The target was acyloxyacyl hydrolase from Limisphaerales.

Here is its sequence: MPALAGPDEPWNLQPTLAGWHASLAINQRGRDMGAGEAFAWWRLPWTWTRPSGWAIEPHLAAGLGWLGGRGETAGTFRLGPAFSVRPPESPFWIELGISPTLLTRHTFGGLNLGINFQFTSYAGMNWDVTRHLGLGYRFEHMSNASLSSHNPGLNSHTFTIYYRF

And here is the starting minibinder: MNPFVEALIAQVGDMNKSLGEQVQEFAESSDPDDPEDFFKIVLAAMFAMVLDDESLEKLIEALKESQ

Computed backbone of the complex, before any changes:
């Protein structure tokens, strides 16, 4: 079994990033919904670099949290690919990702998301404030991708605080 | 073809048919059992939601060169 080691080892189970997301949904019948989640990203062994110095690093991202509003709350779990896109020598970087998402319920007062299984896609910007502490913002869209005939979706503004290991 | 990739390509195609076709062609030219190719296809699909045809074509070529 390969030994656990620093960030260049393929067997390292230590996350690259971990932190919290806090979200407000603003375009589905007002701002009745909020969410929070603890999350982690694990870097995969590839780095895709261009001669310009831009780099893309794929990750696996996981999150465990809650989605609440309209008098009801669901637990949430998500897991999926994520990408950091970074200009050369920059503390600012772009994130992109899409995660299969499970909810413990899909109805919230008159809002019906169709089914408990969803896909959450997002794009955002992050700032490595220090070598370890960072802040971010992302826009998220969650929908069941028409796996149910009832698929209103949910759009959110999400704010991030993260620790970089 | 991975069902997750198929769903992504379908979503891109619903937004813009020609962009969906580019991602489909990239996926078909890739190894479905190679995890790195899977992540490259996902990245291309995500960028297709915000890029024009010319820009997506350049991104796909760059991703192919990274293989």
């Amino acid at each position: 079994m390969p030994a656990l080691a620093g960030p260049d080892e393929p067997w390292n189970l230590q996350p690259t990033l971990a932190g919290w997301h806090a979200s407000l949904a603003i375009n589905q019948r007002g701002r009745d919904m909020g969410a929070g989640e603890a999350f982690a990203w694990w870097r995969l062994p590839w780095t895709w670099t261009r001669p310009s110095g831009w780099a893309i690093e794929p990750h696996l991202a996981a999150g465990l949290g809650w989605l609440g509003g309209r008098g009801e709350t669901a637990g949430t779990f998500r897991l999926g690919p994520a990408f950091s896109v970074r200009p050369p020598e920059s503390p600012f970087w772009i994130e992109l990702g899409i995660s299969p998402t499970l909810l413990t319920r899909h109805t919230f007062g008159g809002l019906n998301l169709g089914i408990n299984f969803q896909f959450t896609s997002y794009a955002g910007m992050n700032w490595d404030v220090t070598r370890h502490l960072g802040l971010g913002y992302r826009f998220e869209h969650m929908s069941n991708a028409s796996l149910s005939s009832h698929n209103p979706g949910l759009n959110s503004h999400t704010f991030t605080i993260y620790y970089r290991f | 073809m991975n069902p997750f990739v198929e769903a992504l390509i379908a979503q891109v195609g619903d937004m813009n048919k020609s962009l969906g076709e580019q991602v489909q062609e990239f996926a078909e030219s890739s190894d479905p059992d190679d995890p790195e190719d899977f992540f490259k296809i996902v990245l291309a699909a995500m960028f297709a939601m915000v890029l024009d045809d010319e820009s997506l074509e350049k991104l796909i070529e760059a991703l192919k060169e990274s293989q």

Every structure and every effect on binding here came from a prediction model's assessment, and none was measured.

The first step made two mutations in the binder, F26L and V42A. Phe26, in helix 2, had no lasting contact with the target, while Val42, in helix 3, rested against the target's Pro81 and Phe83. With both applied, binding was presumably reduced, and the starting design remained the current lead. The model could not place the variant reliably, perhaps because alanine was too short to cover that hydrophobic patch.

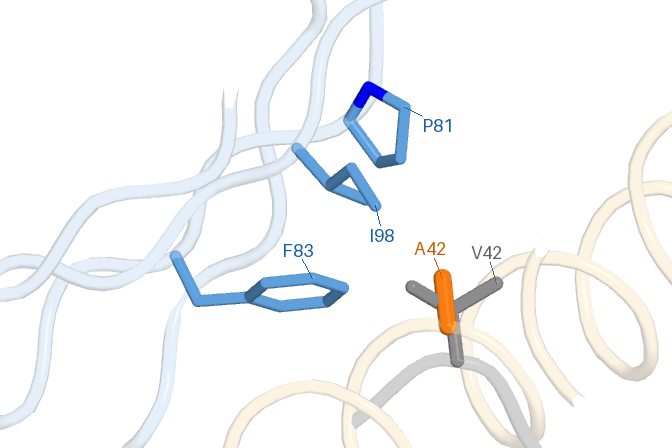
V42A beside the target's Pro81, Phe83 and Ile98, with the old side chain in gray, the new in orange and target residues in blue. The close-ups each come from a single predicted structure, whose polar contacts are dashed; the text counts only contacts that most of the models share.

Step two paired F4V with E36A. Phe4, in helix 1, lay against the target's Ile98 and Phe119, and Glu36, in helix 3, both touched and hydrogen-bonded to the target's Trp46 and Trp48. The prediction placed this variant below the current lead. No dependable binding mode emerged. Both mutations shortened a contacting side chain, so either could have been responsible.

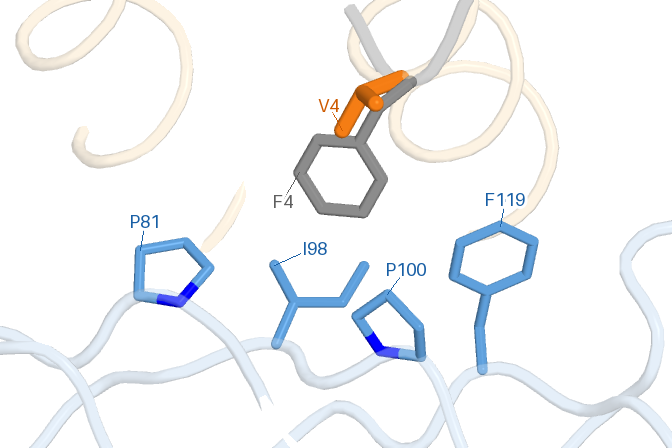
F4V with the target's Pro81, Ile98, Pro100 and Phe119.

Step three combined E36Q, at that same site beside the tryptophans, with M49Q, further along helix 3, where methionine had no regular partner. In the model, this variant performed far better than the current lead and replaced it. Gln36 stayed against both target tryptophans and kept the hydrogen bond to Trp48, while Gln49 made no consistent contact. A neutral amide may cost less to bury beside aromatic rings than a carboxylate, although the two mutations were not separated.

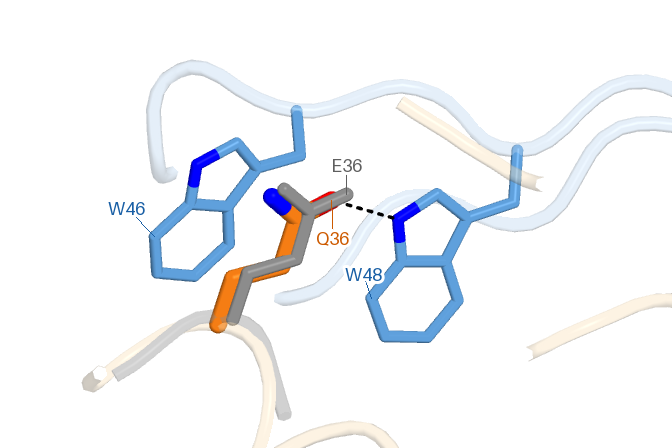
E36Q beside the target's Trp46 and Trp48.

Step four made E25K and E28D, at helix 2 positions without stable target contacts, and Q36E, at the glutamine bonded to the target's Trp48. Carrying these, the binder was predicted to be impaired relative to the current lead. It docked differently, with Glu36 touching the target's Trp48 and forming a salt bridge with its Arg50. That fitted a preference for a neutral residue here, though the helix 2 mutations may have contributed.

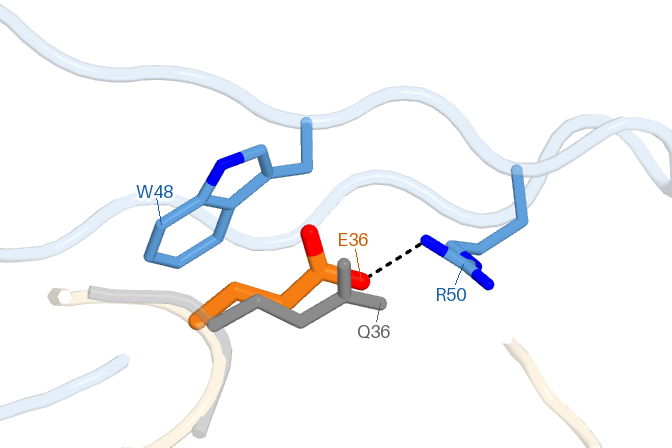
Q36E with the target's Trp48 and Arg50, the old binder overlaid on the new pose.

Next came L43A and S66A. Leu43, in helix 3, sat among the target's Trp48, Ile56 and Phe83, and Ser66, in the binder's tail, also touched Trp48. Predicted affinity was greatly improved, and this became the current lead. Ala43 kept only Phe83, and Ala66 stayed on Trp48. Elsewhere, the binder's Phe47 gained the target's Ile56 and Val85, while Phe39 lost the target's Pro58. Possibly a smaller residue at 43 let the helix settle more comfortably, but the tail mutation could share the credit.

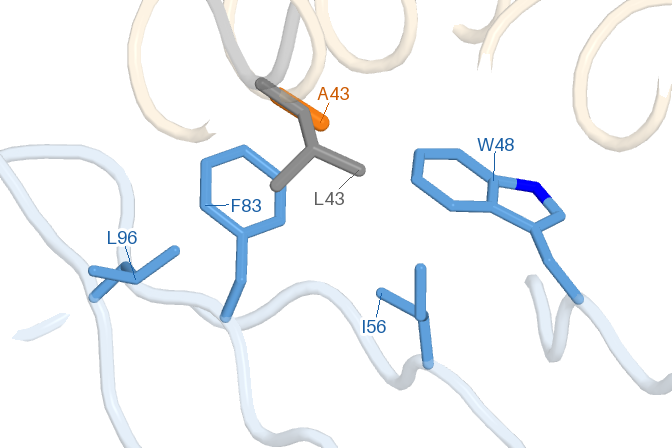
L43A among the target's Trp48, Ile56, Phe83 and Leu96.

Step six tried F4M and Q36A, replacing the ring on the target's Ile98 and Phe119 and the amide on its Trp46 and Trp48. With these applied, binding was presumably much reduced, and the pair was dropped. The model found no convincing placement. Alanine cannot supply glutamine's side-chain hydrogen bond, which was one plausible cause, alongside the missing ring.

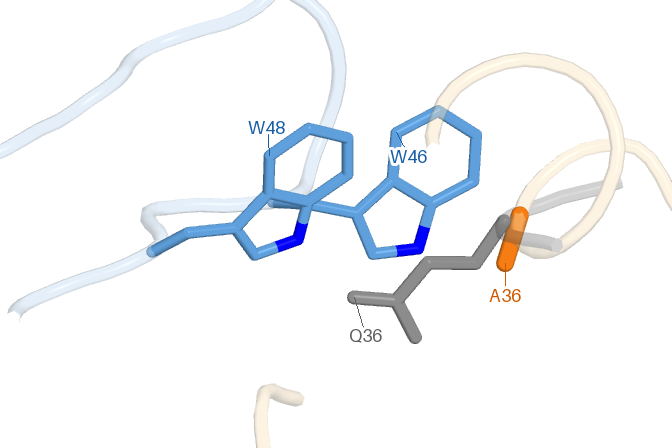
Q36A next to the target's Trp46 and Trp48.

Step seven took F4M again, now with F47W. Phe47, in helix 3, had been lying across the target's Ile56, Val85 and Leu96. The calculation put the variant far below the current lead. The binder shifted: Met4 met the target's Pro81, Ile98 and Pro100, but Trp47 held no steady contact. The hydrogen bond to the target's Trp48 went, as did the salt bridge from the binder's Glu65 to the target's Arg50. Tryptophan may have been too bulky for the site.

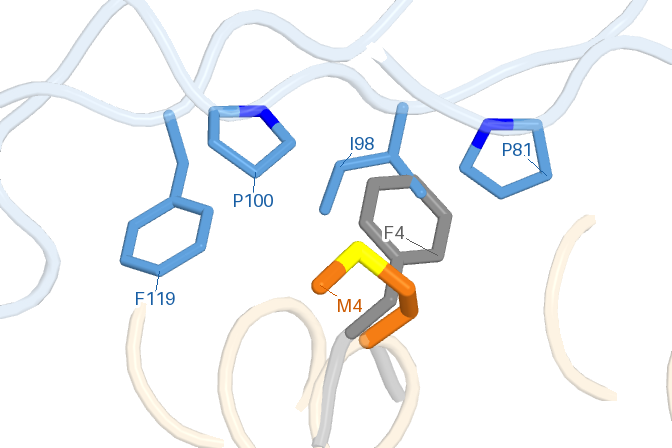
F4M with the target's Pro81, Ile98, Pro100 and Phe119, the old binder overlaid on the new pose.

Step eight brought Q36I, K40W and A66F. All three old residues touched the target's Trp48, and Gln36 also reached its Trp46. This variant was modelled to perform far worse than the current lead, and its position was left uncertain. Three bulky hydrophobic groups may have crowded that one tryptophan, and isoleucine offered it no hydrogen bond.

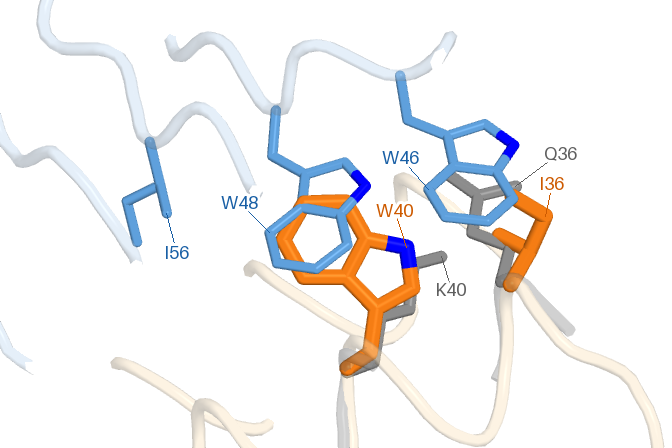
Q36I and K40W, laid onto the earlier pose, with the target's Trp46, Trp48 and Ile56.

In step nine, F47D replaced the ring on the target's Ile56, Val85 and Leu96, and L59M changed a helix 4 leucine that only grazed Ile56. Carrying both, the binder was severely impaired in predicted binding compared with the current lead. Asp47 scarcely reached Leu96, and Met59 found no regular partner. The binder also lost its hydrogen bond to the target's Trp48 and the contacts of Ala62 and Glu65 with the target's Arg50. A charge facing purely hydrocarbon side chains was the likely trouble.

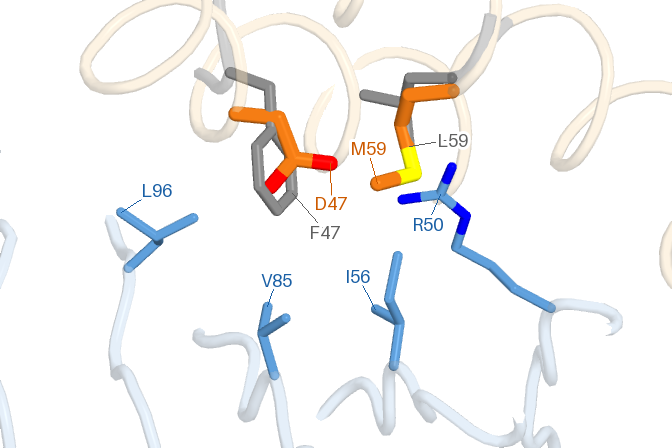
F47D and L59M with the target's Arg50, Ile56, Val85 and Leu96.

Step ten joined L8K to F39Y. Leu8, in helix 1, brushed the target's Ile98, whereas Phe39, in helix 3, nestled among the target's Leu44, Trp46, Trp48, Pro81 and Phe83. Computed affinity was badly compromised, with no trustworthy arrangement of the complex. Each mutation brought a polar group toward nonpolar surface, where it would probably shed water without compensation.

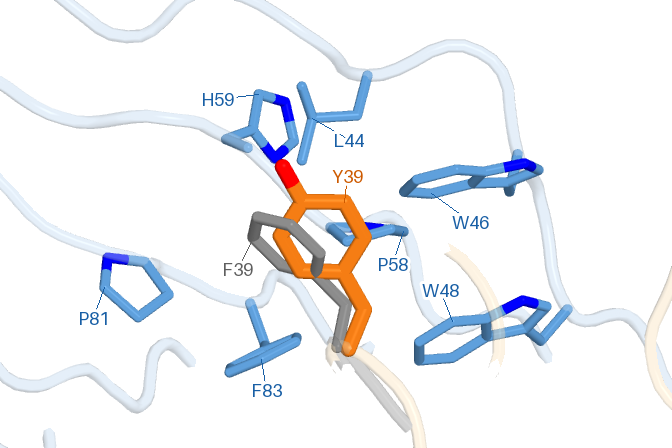
F39Y, laid onto the earlier pose, with target residues including Leu44, Trp46, Trp48, Pro81 and Phe83.

Step eleven stayed within helix 3, with F39H, K40D and A43W. Phe39 occupied the pocket we just saw, Lys40 lay along the target's Trp48, and Ala43 touched its Phe83. With all three applied, expected binding fell sharply. The model could not settle on a complex. A more polar ring, a reversed charge and added bulk were all reasonable suspects.

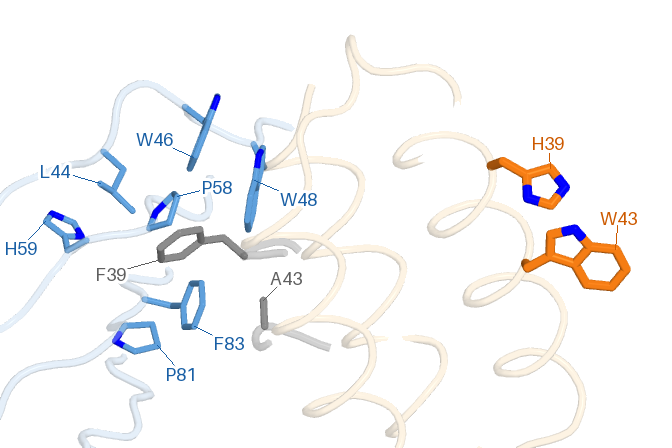
F39H and A43W, laid onto the earlier pose, with target residues including Trp46, Trp48, Pro58 and Phe83.

Step twelve made F47Y, at the ring on the target's Ile56, Val85 and Leu96, and E65R, at the helix 4 glutamate paired with the target's Arg50. The prediction ranked it far beneath the current lead and gave no reliable docking. Arginine would have faced a like charge, and tyrosine's hydroxyl a greasy surface, so either might have hurt.

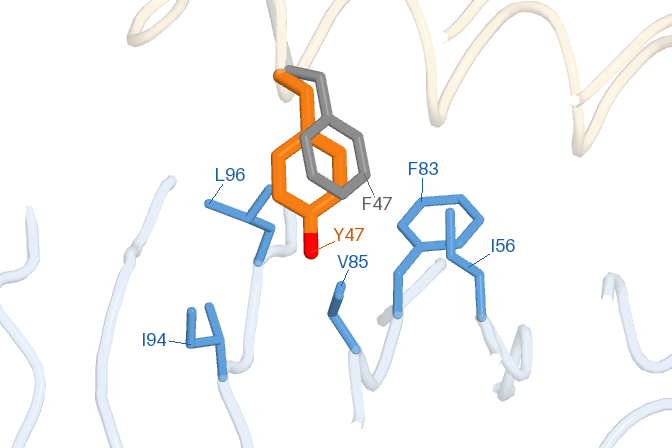
F47Y, laid onto the earlier pose, with the target's Ile56, Phe83, Val85, Ile94 and Leu96.

Step thirteen combined F4T, L8D and A43L. On the target, Phe4 had covered Ile98 and Phe119, Leu8 had skimmed Ile98, and Ala43 had met Phe83. The variant performed far worse than the current lead in the model, which could not position it with confidence. Leucine at 43 had allowed a defined complex earlier, so the newly polar face of helix 1 probably played a part.

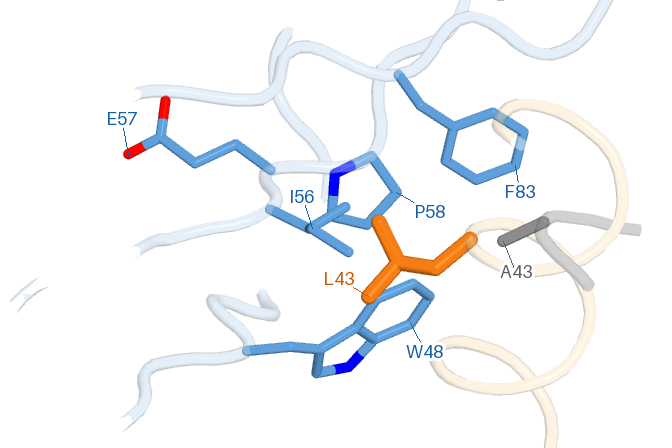
A43L, laid onto the earlier pose, with the target's Trp48, Ile56, Glu57, Pro58 and Phe83.

Step fourteen brought M46S, L59I and Q67N. Met46, in helix 3, lay over the target's Gly97 and Ile98. Leu59 lightly touched the target's Ile56, and the terminal Gln67 just reached its Thr47 and Trp48. Carrying these, the binder improved in predicted binding and became the current lead. Ser46 sat against the target's Phe83 and Leu96, Ile59 had no persistent contact, and Asn67 remained marginal. Meanwhile the binder's Gln49 gained packing and a hydrogen bond with the target's Ser121, Ala7 met the target's Phe119, and Phe39 lost the target's Phe83. Shortening residue 46 may have let its neighbours approach, though it was not tested alone.

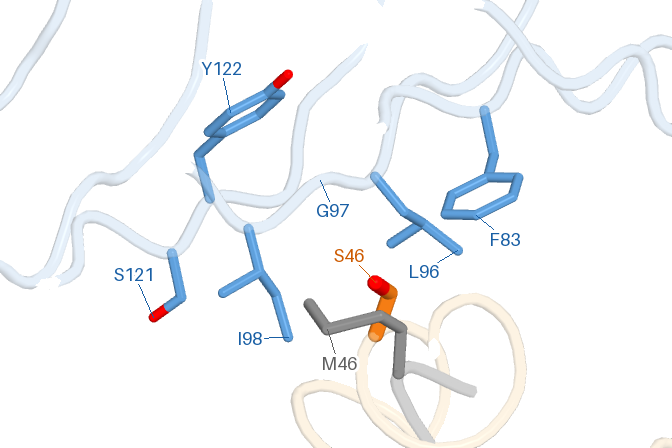
M46S with the target's Phe83, Leu96, Gly97, Ile98, Ser121 and Tyr122.

Step fifteen exchanged two glutamines, through Q36M and Q49Y. Gln36 bonded to the target's Trp48, and Gln49 by now lay against the target's Ser121 and Tyr122, hydrogen-bonding to the serine and to the tyrosine's backbone. Modelled affinity was heavily compromised, and no clear binding mode remained. Neither replacement could reproduce an amide's bonding geometry, which may explain the loss.

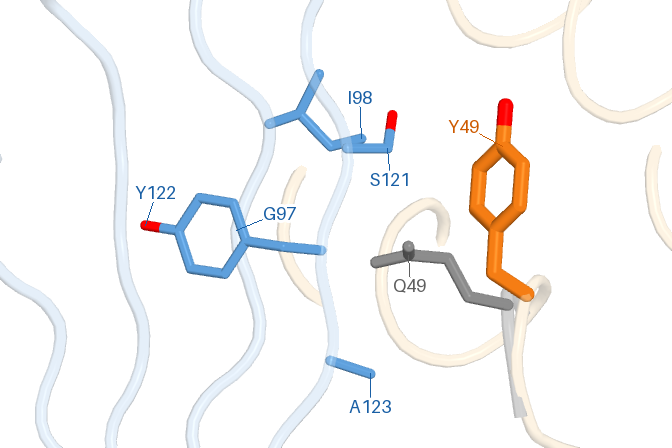
Q49Y with the target's Gly97, Ile98, Ser121, Tyr122 and Ala123.

Step sixteen tried L8A, F26L and A62F. Leu8 now pressed on the target's Ile98, Phe26 had no regular contact, and Ala62, in helix 4, touched the target's Arg50. With these applied, binding was presumably enhanced, and the variant took over as the current lead. Phe62 spread across the target's Trp48, Thr49, Arg50 and Ile56. Ala8 only grazed Ile98, while the binder's Phe4 picked up the target's Pro81 and Ile98, and Gln11 hydrogen-bonded to the backbone of the target's Phe119. Both the new ring and a resettled helix 1 could have helped. Notice that F26L was tolerated here, which pointed toward V42A as the problem in step one.

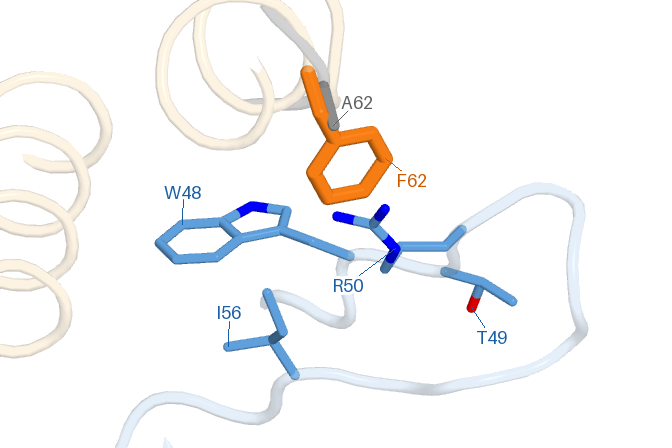
A62F with the target's Trp48, Thr49, Arg50 and Ile56.

Step seventeen made F62Y, at the ring spanning that Trp48 and Arg50 patch, and L63Y, at the neighbouring leucine on the target's Trp48. The calculation placed the pair far below the current lead. Tyr62 kept only Arg50, and Tyr63 stayed on Trp48. The binder's Ala66 lost that tryptophan, and Gln11 lost its bond to the target's Phe119. The larger, more polar side chains may have pushed the binder out of its close fit.

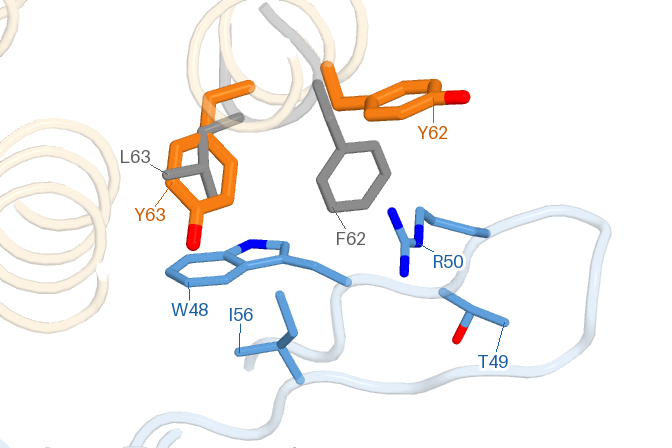
F62Y and L63Y with the target's Trp48, Thr49, Arg50 and Ile56.

So the best design overall came from step sixteen. It carried L8A, F26L, E36Q, L43A, M46S, M49Q, L59I, A62F, S66A and Q67N, and was predicted to bind far better than the start, with a confidently modelled interface.

Here is its sequence: MNPFVEAAIAQVGDMNKSLGEQVQELAESSDPDDPQDFFKIVAAASFAQVLDDESLEKIIEFLKEAN

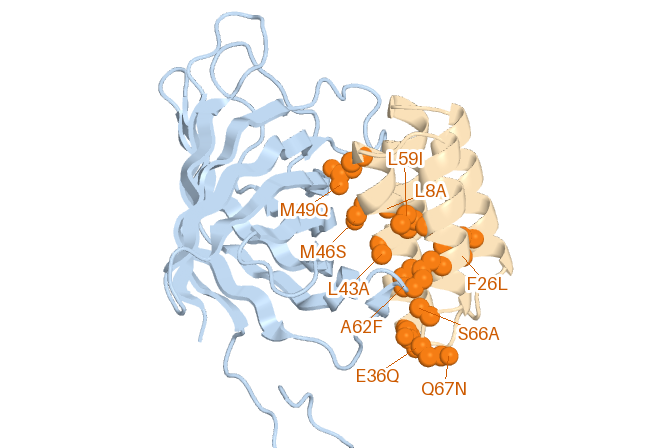
The final complex, with the target in pale blue, the binder in pale orange and side chains that differ from the start as orange spheres.

What, then, did this target want? The predictions favored phenylalanines on its hydrophobic patches: binder position 4 against the target's Pro81, Ile98, Pro100 and Phe119; 39 against its Leu44, Trp46, Pro81 and Phe83; 47 against its Ile56, Val85 and Leu96; and 62 across its Trp48, Thr49, Arg50 and Ile56. The binder's Val42 and Leu63 filled in beside them. The preferred designs had small side chains at 8, 43, 46 and 66, and glutamines at 11, 36 and 49, hydrogen-bonding to the target's Phe119 and Ser143, to Trp48, and to Ser121 and Tyr122, respectively.

The predictions went against variants with tyrosine at binder positions 39, 47 or 62, tryptophan at 40, 43 or 47, a charge at 8, 36 or 47, a reversed charge at 40 or 65, or no ring at 4. Because mutations always came in groups, each preference remained an inference, but together they favored plain aromatic rings on the nonpolar surface, small neighbours to give them room, and neutral amides for the hydrogen bonds.